Mutating a minibinder against an EthD domain protein

The target is an EthD domain-containing protein from the fungal order Chaetothyriales, and the sequence used here may be a single domain of it. The site in question spans parts of its helices, strands and loops.

Target sequence: MTFHVQVLYPNDEGAKFDLDYYVKTHMPLVVEKWSKYGLKGYNVTEYKPGPDGAKPKYSTSGTLIWDKPEDVQTAMGSGDDAAAIFGDIPNFSNVQPIILSGPIVDSK

Starting binder, a helical minibinder of 74 residues: SSEEEALRAAHLAILARAVRALIRQMERQGPPTPEKIRKARMTIRFMAQFVMPELGYFEAELEREQRRRRRQRQ

Backbone model:
């Protein structure tokens, strides 16, 4: 069953997130290293202020789309490939993300 | 159960491999500074959340609550 891992980056005071680097450098690295382990693709969402102009709680999310949940475990066990991906995170974010994961139960 | 124990052990083994690979990468990039060490700790927590999502969710909620109590964040 297709599986999502959604990574949300908090937008608290002092948070910094480099969206250009994330889209142009980090996500291509993720695809390069992890496509062979069942990563099918990704989405990146930039959150905007709501109608009241309030700052969104999260600035950005990246959603990783996997063939199966077991593939996430395999990708994490990839040694140097996983290290390259996670070691790149400080280049675009100074905050620890929130991670949500689960199967896709419906789509069109 | 022994199945739950085996699964937990497998998750911990995966995390350990990822952490060791991260340490090797850092050593290749030069001597660790205090800032690099701080960022590595953040990265390790992220790795743990990726492998064991329940743990990451709980830790993030705890940190958010602590920041709210300090009145610097919601």
């Amino acid at each position: 069953m297709t599986f999502h891992v959604q990574v949300l980056y908090p937008n608290d005071e002092g948070a910094k997130f480099d969206l250009d680097y994330y889209v142009k450098t980090h996500m291509p690295l993720v695809v390069e290293k992890w496509s062979k382990y069942g990563l099918k693709g990704y989405n990146v969402t930039e959150y905007k202020p709501g109608p009241d102009g309030a700052k969104p709680k999260y600035s950005t999310s990246g959603t990783l789309i996997w063939d199966k949940p077991e593939d996430v475990q395999t990708a994490m066990g990839s040694g140097d490939d996983a290290a390259a991906i996670f070691g790149d995170i400080p280049n675009f974010s100074n905050v620890q993300p929130i991670i949500l994961s689960g199967p896709i139960v419906d789509s069109k | 159960s022994s199945e739950e124990e085996a699964l937990r052990a497998a998750h911990l083994a995966i995390l350990a491999r990822a952490v060791r690979a991260l340490i090797r990468q850092m050593e290749r990039q030069g001597p660790p500074t205090p800032e690099k060490i701080r960022k590595a700790r953040m990265t390790i927590r992220f790795m743990a959340q990726f492998v064991m999502p329940e743990l990451g969710y709980f830790e993030a909620e705890l940190e958010r609550e602590q920041r709210r109590r300090r009145r610097q964040r919601q």

All structures and binding outcomes here come from computation, and none from experiment. Each mutant is built from the best design so far, the incumbent, and compared with it.

What does E63->D, in the binder's second helix, do? The predicted effect is neutral. The acidic side chain gets shorter, but neither the starting design nor the mutant can be placed reliably on the target, so there are no contacts to compare. The starting design remains the incumbent.

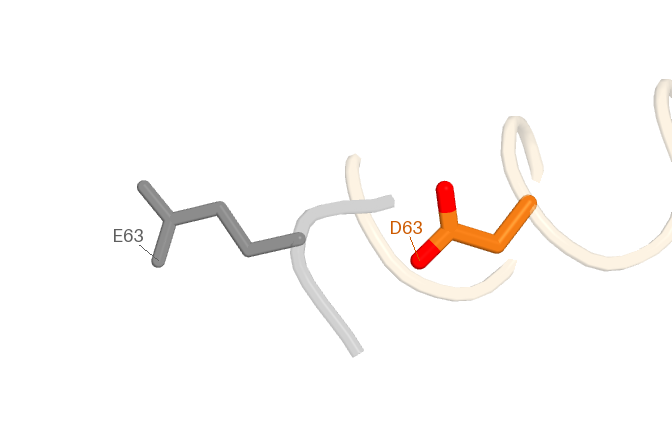
E63->D with the old binder overlaid on the new pose, old side chain gray and new one orange; target residues, blue in close-ups, are too distant to appear. Dashes in these pictures mark polar contacts in a single prediction; the description keeps to bonds found in a majority of the models.

How about R73->I, near the end of the same helix? It comes out level in the prediction and is not kept. Trading a positive charge for a hydrophobic branch here leaves the binder's placement uncertain.

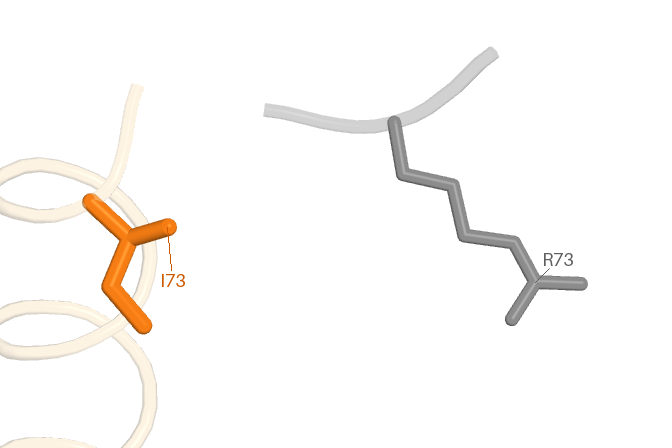
R73->I with the old binder overlaid on the new pose and no target residue near enough to draw.

What happens with M42->F/F46->T, both in the binder's second helix? The pair is expected to enhance affinity, and this mutant becomes the incumbent. The binder now has a well-defined position. Its F42 lies against target I89, P90, N94, V95 and Q96, with a backbone hydrogen bond to Q96. Its T46 meets target F86 and P97 and also hydrogen bonds to Q96. The new ring may add useful surface, or the smaller threonine may let the helix settle, but the two effects cannot be separated here.

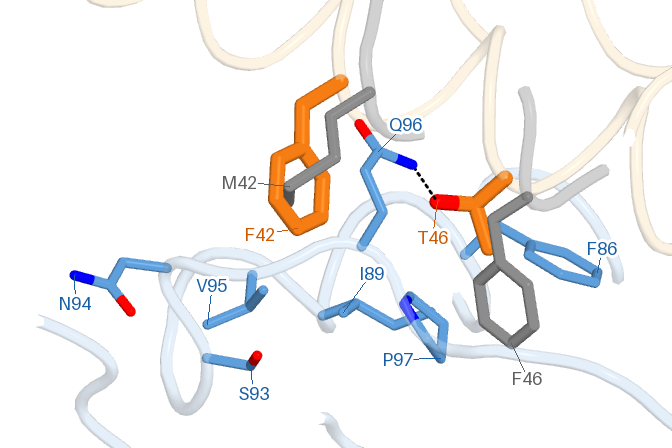
M42->F/F46->T with target F86, I89, S93, N94, V95, Q96 and P97.

Does R17->K, in the binder's first helix, matter? Predicted affinity is about the same, and arginine stays. Lysine is also long and positive, and it reproduces both the contact with target G77 and the hydrogen bond to its backbone.

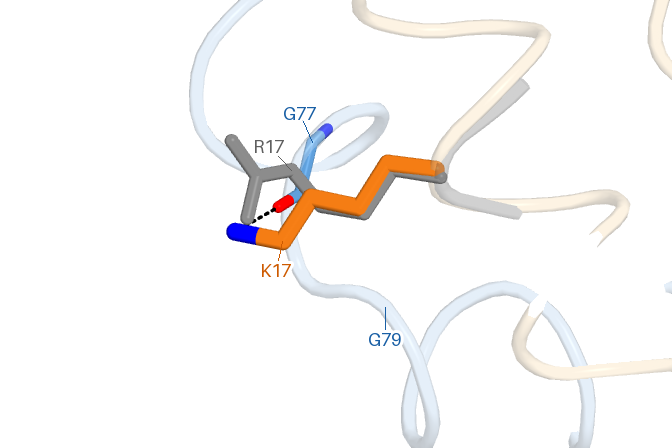
R17->K beside target G77 and G79.

And R17->F at the same position? This mutant comes out behind in the prediction and is dropped. Where arginine reaches target G77, the phenylalanine version has no dependable binding geometry. A rigid ring cannot supply that hydrogen bond and may also be an awkward fit.

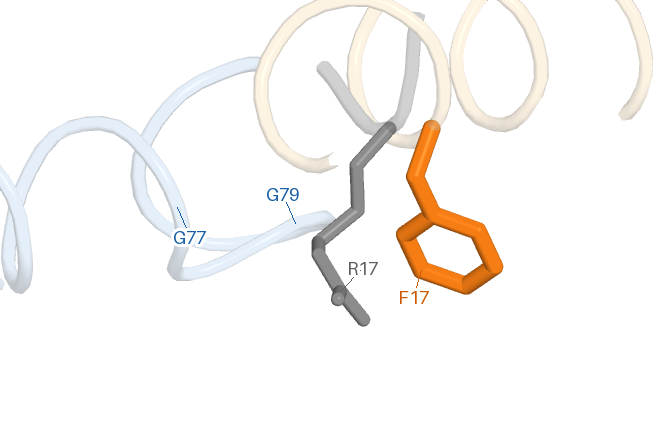
R17->F beside target G77 and G79.

What comes of K39->Q in the binder's second helix? The predicted effect is neutral, so lysine remains. Both side chains rest against target P90, which suggests that this contact does not need a charge.

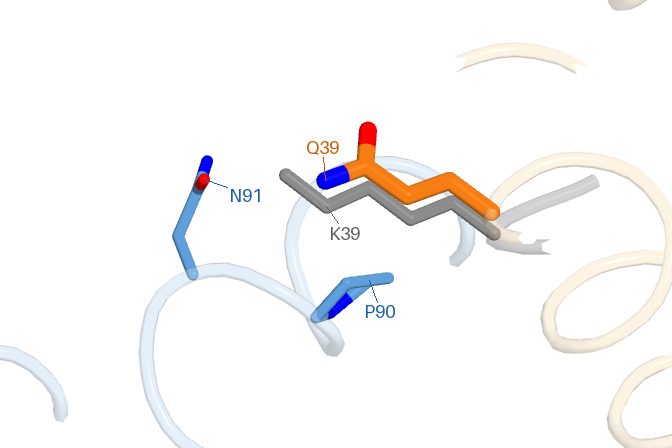
K39->Q with target P90 and N91.

How does R24->K, in the binder's first helix, fare? It ties with the incumbent in the prediction and is set aside. Arginine forms a salt bridge with target D80, while lysine makes no lasting contact, so that bridge appears to contribute little.

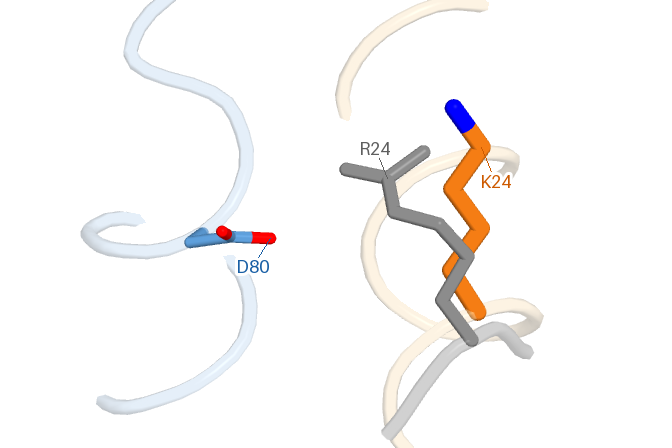
R24->K with target D80.

What if the binder takes T46->E? The mutation is expected to reduce affinity, and threonine stays. Its contacts with target F86, P97 and Q96 give way to an uncertain placement of the whole binder. A longer, charged side chain is probably hard to accommodate against the nonpolar phenylalanine and proline.

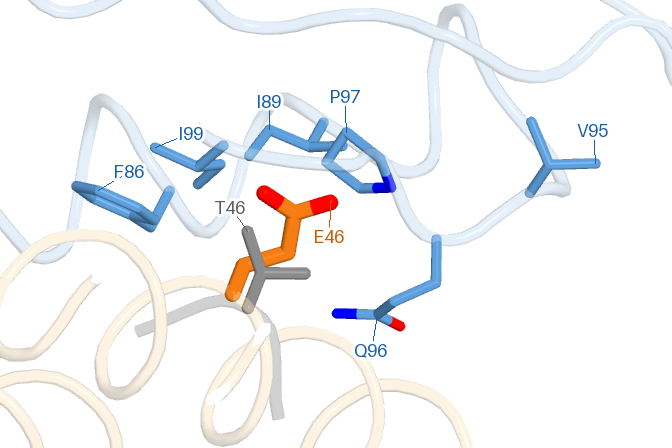
T46->E among target F86, I89, V95, Q96, P97 and I99.

What does A21->K do in the binder's first helix? The predicted effect is negative, and the incumbent holds. Alanine sits against target G79, whereas the mutant no longer docks convincingly. Glycine allows a close approach, which may leave too little room for lysine.

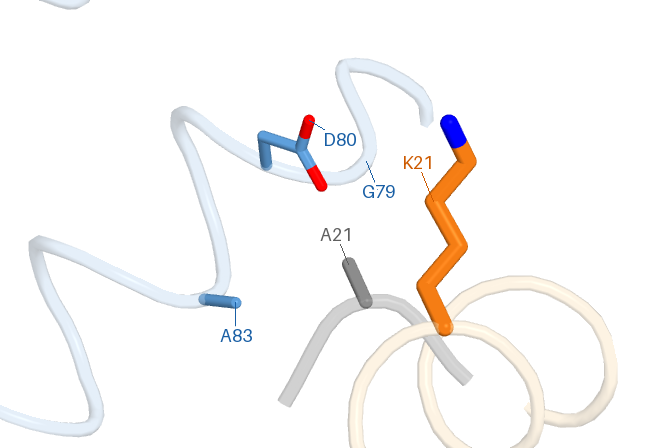
A21->K near target G79, D80 and A83.

How about A21->E/F42->M, one mutation in each binder helix? The pair comes out behind in the prediction and is discarded. The incumbent's contacts at target G79 and around target I89 and Q96 are replaced by no reliable arrangement. Glutamate could crowd the glycine or repel target D80, but the return to methionine may also contribute.

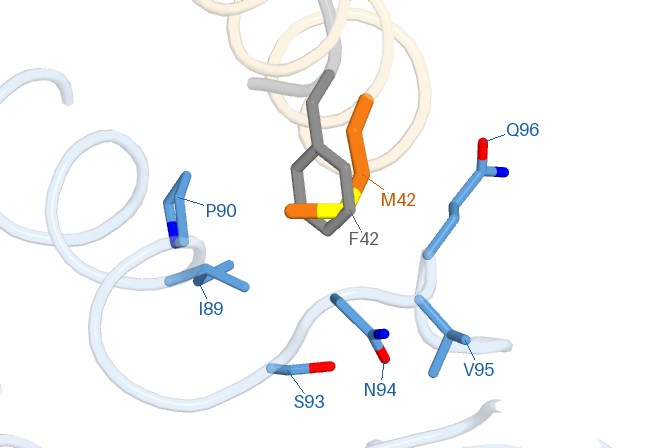
The F42->M part of the pair, with target I89, P90 and S93 through Q96.

What does the binder's F42->N do alone? Affinity is expected to stay about the same, and phenylalanine is retained. Asparagine gives up the ring's broad contact and only grazes target Q96. Binder T46 loses its hydrogen bond, binder M47 shifts from target A83 to M76, and binder Q49 gains contact with target I99 and a hydrogen bond to its backbone. These gains may offset the losses.

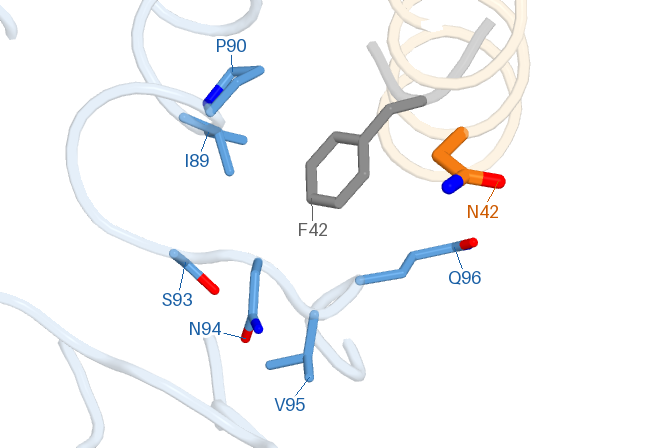
F42->N with target I89, P90 and S93 through Q96.

What about T43->I, next door in the binder? It comes out ahead in the prediction and becomes the incumbent. Isoleucine keeps threonine's contacts with target F86 and G87 and extends to P90, and a larger hydrophobic group plausibly suits this nonpolar patch. Elsewhere, binder Q49 reaches target I99 and binder F50 reaches target L64. Binder M47 leaves target A83, and binder T46 loses its hydrogen bond to target Q96, which therefore looks dispensable.

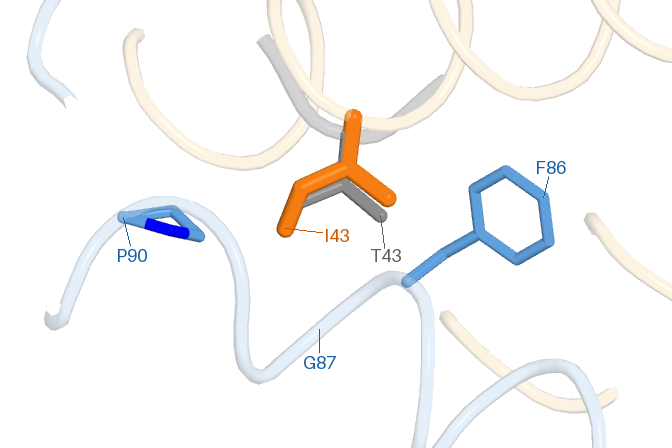
T43->I with target F86, G87 and P90.

Does R17->I change anything in this binder? The predicted effect is neutral, and arginine stays. In this incumbent, arginine touches target G77 without the hydrogen bond, and isoleucine does likewise. Charge seems unnecessary, so phenylalanine's earlier trouble may have been its shape, though the background design differs.

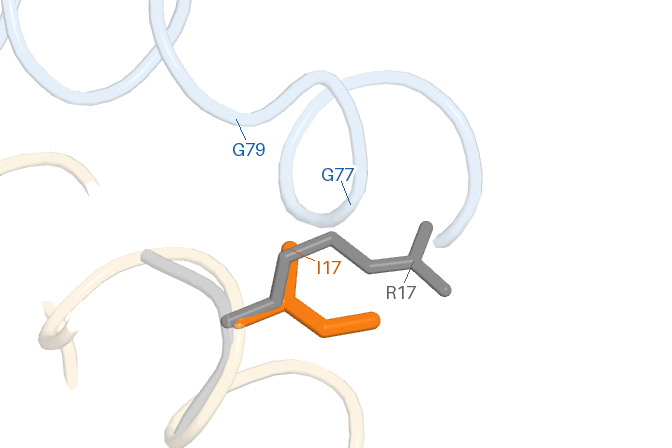
R17->I beside target G77 and G79.

How does I14->Q, in the binder's first helix, turn out? It is expected to reduce affinity and is not kept. Isoleucine lies against target Q73 and M76. Glutamine keeps Q73, hydrogen bonds to its backbone and reaches target G77, but it loses M76, and binder R17 loses G77. The new polar bond apparently does not repay the lost hydrophobic contact.

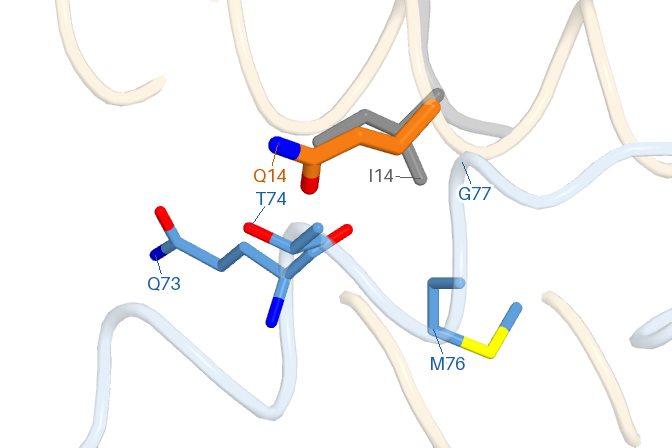
I14->Q with target Q73, T74, M76 and G77.

What follows from L22->I in the same helix? The mutant comes out behind in the prediction, so leucine remains. Leucine only brushes target A83 and G87, while isoleucine sits more firmly on A83. These contacts do not explain the result.

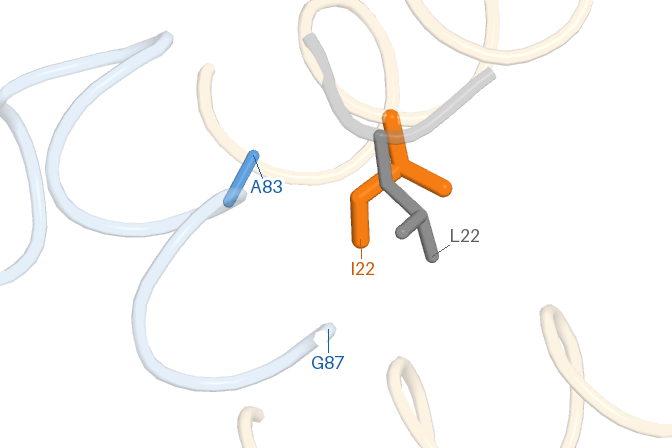
L22->I with target A83 and G87.

What if the binder takes A21->G? The prediction is a draw, and alanine stays. Its contact with target G79 becomes glancing contact with G79, D80 and A83. Taken with the lysine result, this suggests that the position tolerates losing bulk better than gaining it.

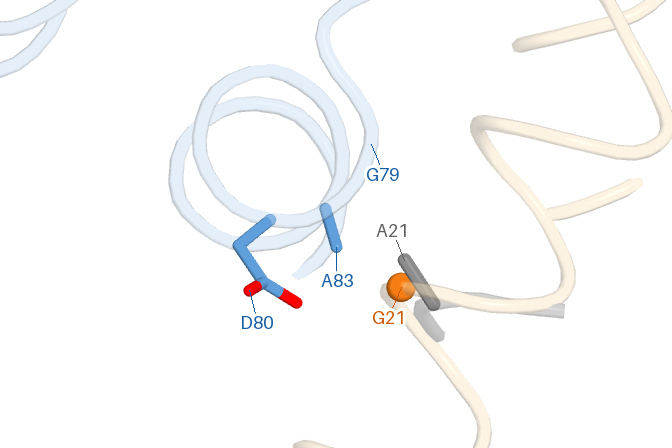
A21->G near target G79, D80 and A83.

Where does F42->D leave the binder? Expected affinity is about unchanged, and the incumbent stands. Aspartate sheds the ring's contacts and just skims target Q96, while binder I43 loses target G87. As with asparagine, the ring seems to matter less than its broad footprint implies.

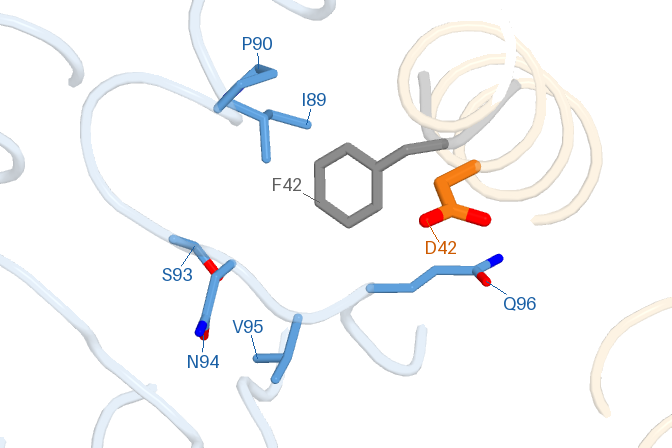
F42->D with target I89, P90 and S93 through Q96.

What is the effect of F50->L in the binder's second helix? It is neutral in the prediction, and phenylalanine stays. Leucine still meets target V5, V72, M76, F86 and I99 but misses W34 and L64, and binder R17 loses target G77. A smaller hydrophobic side chain seems to fill enough of this pocket.

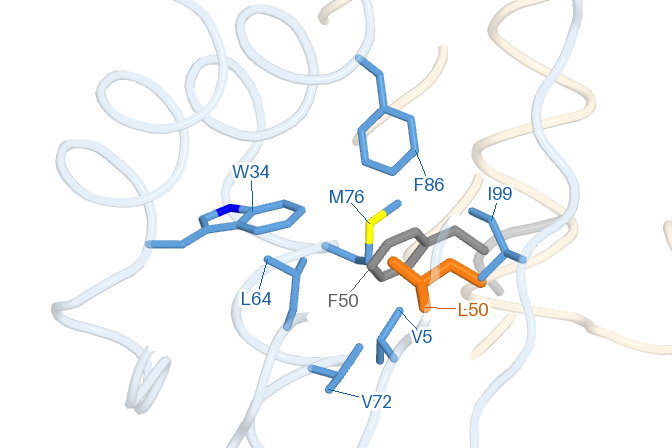
F50->L among target V5, W34, L64, V72, M76, F86 and I99.

How does E54->I, a turn further along that helix, fare? The predicted effect is strongly positive, making this mutant the incumbent. Glutamate has no stable partner, whereas isoleucine nestles against target F3 and V72. Binder Y57 also gains target F3 and P69, and binder T46 recovers its hydrogen bond to target Q96, although binder Q49 and F50 lose target I99 and L64, respectively. Replacing a charge with a hydrophobic group probably lets this stretch of helix close onto a nonpolar surface.

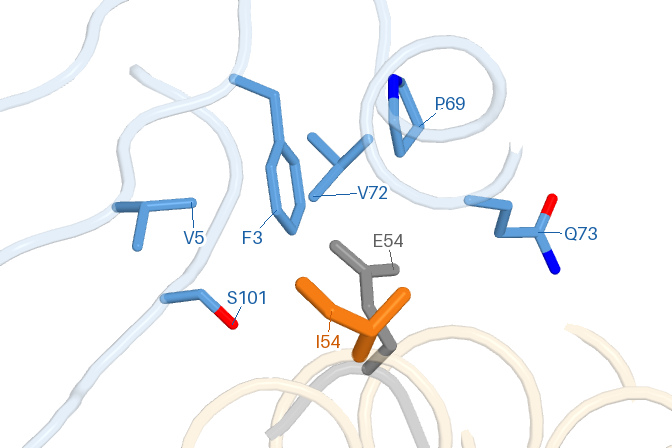
E54->I with target F3, V5, P69, V72, Q73 and S101.

The best design overall carries M42->F/T43->I/F46->T/E54->I. It comes out far ahead of the start in the prediction, with a confidently modelled interface.

Final binder sequence: SSEEEALRAAHLAILARAVRALIRQMERQGPPTPEKIRKARFIIRTMAQFVMPILGYFEAELEREQRRRRRQRQ

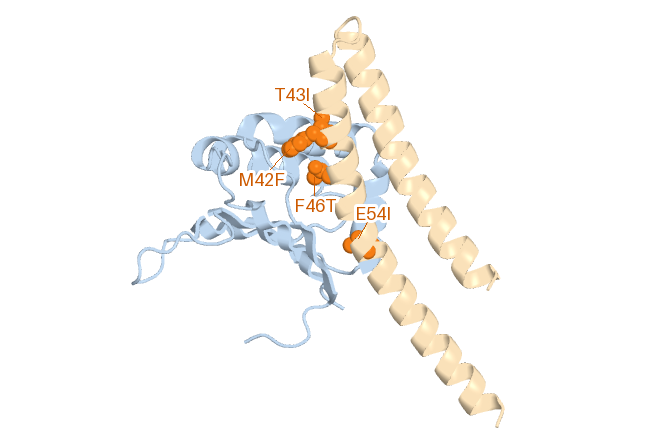
The final complex, target pale blue and binder pale orange, with side chains that differ from the start as orange spheres.

What the predictions favor for this target is a largely hydrophobic face on the binder's second helix. The clearest support is for isoleucine at 54, against target F3 and V72, and at 43, against target F86, G87 and P90. Between them, binder position 50 takes phenylalanine or leucine, and position 46 suits a compact, uncharged threonine. Binder M47, V51, Y57 and F58 extend this face but were never varied. Binder position 42 is forgiving, accepting asparagine or aspartate in place of its ring.

On the binder's first helix, the predictions favor hydrophobic isoleucine at 14 against target M76, a small residue at 21 and leucine at 22, while 17 accepts arginine, lysine or isoleucine. The binder substitutions to avoid are glutamate at 46, glutamine at 14, phenylalanine at 17, isoleucine at 22 and a long, charged side chain at 21, and position 54 should not go back to glutamate.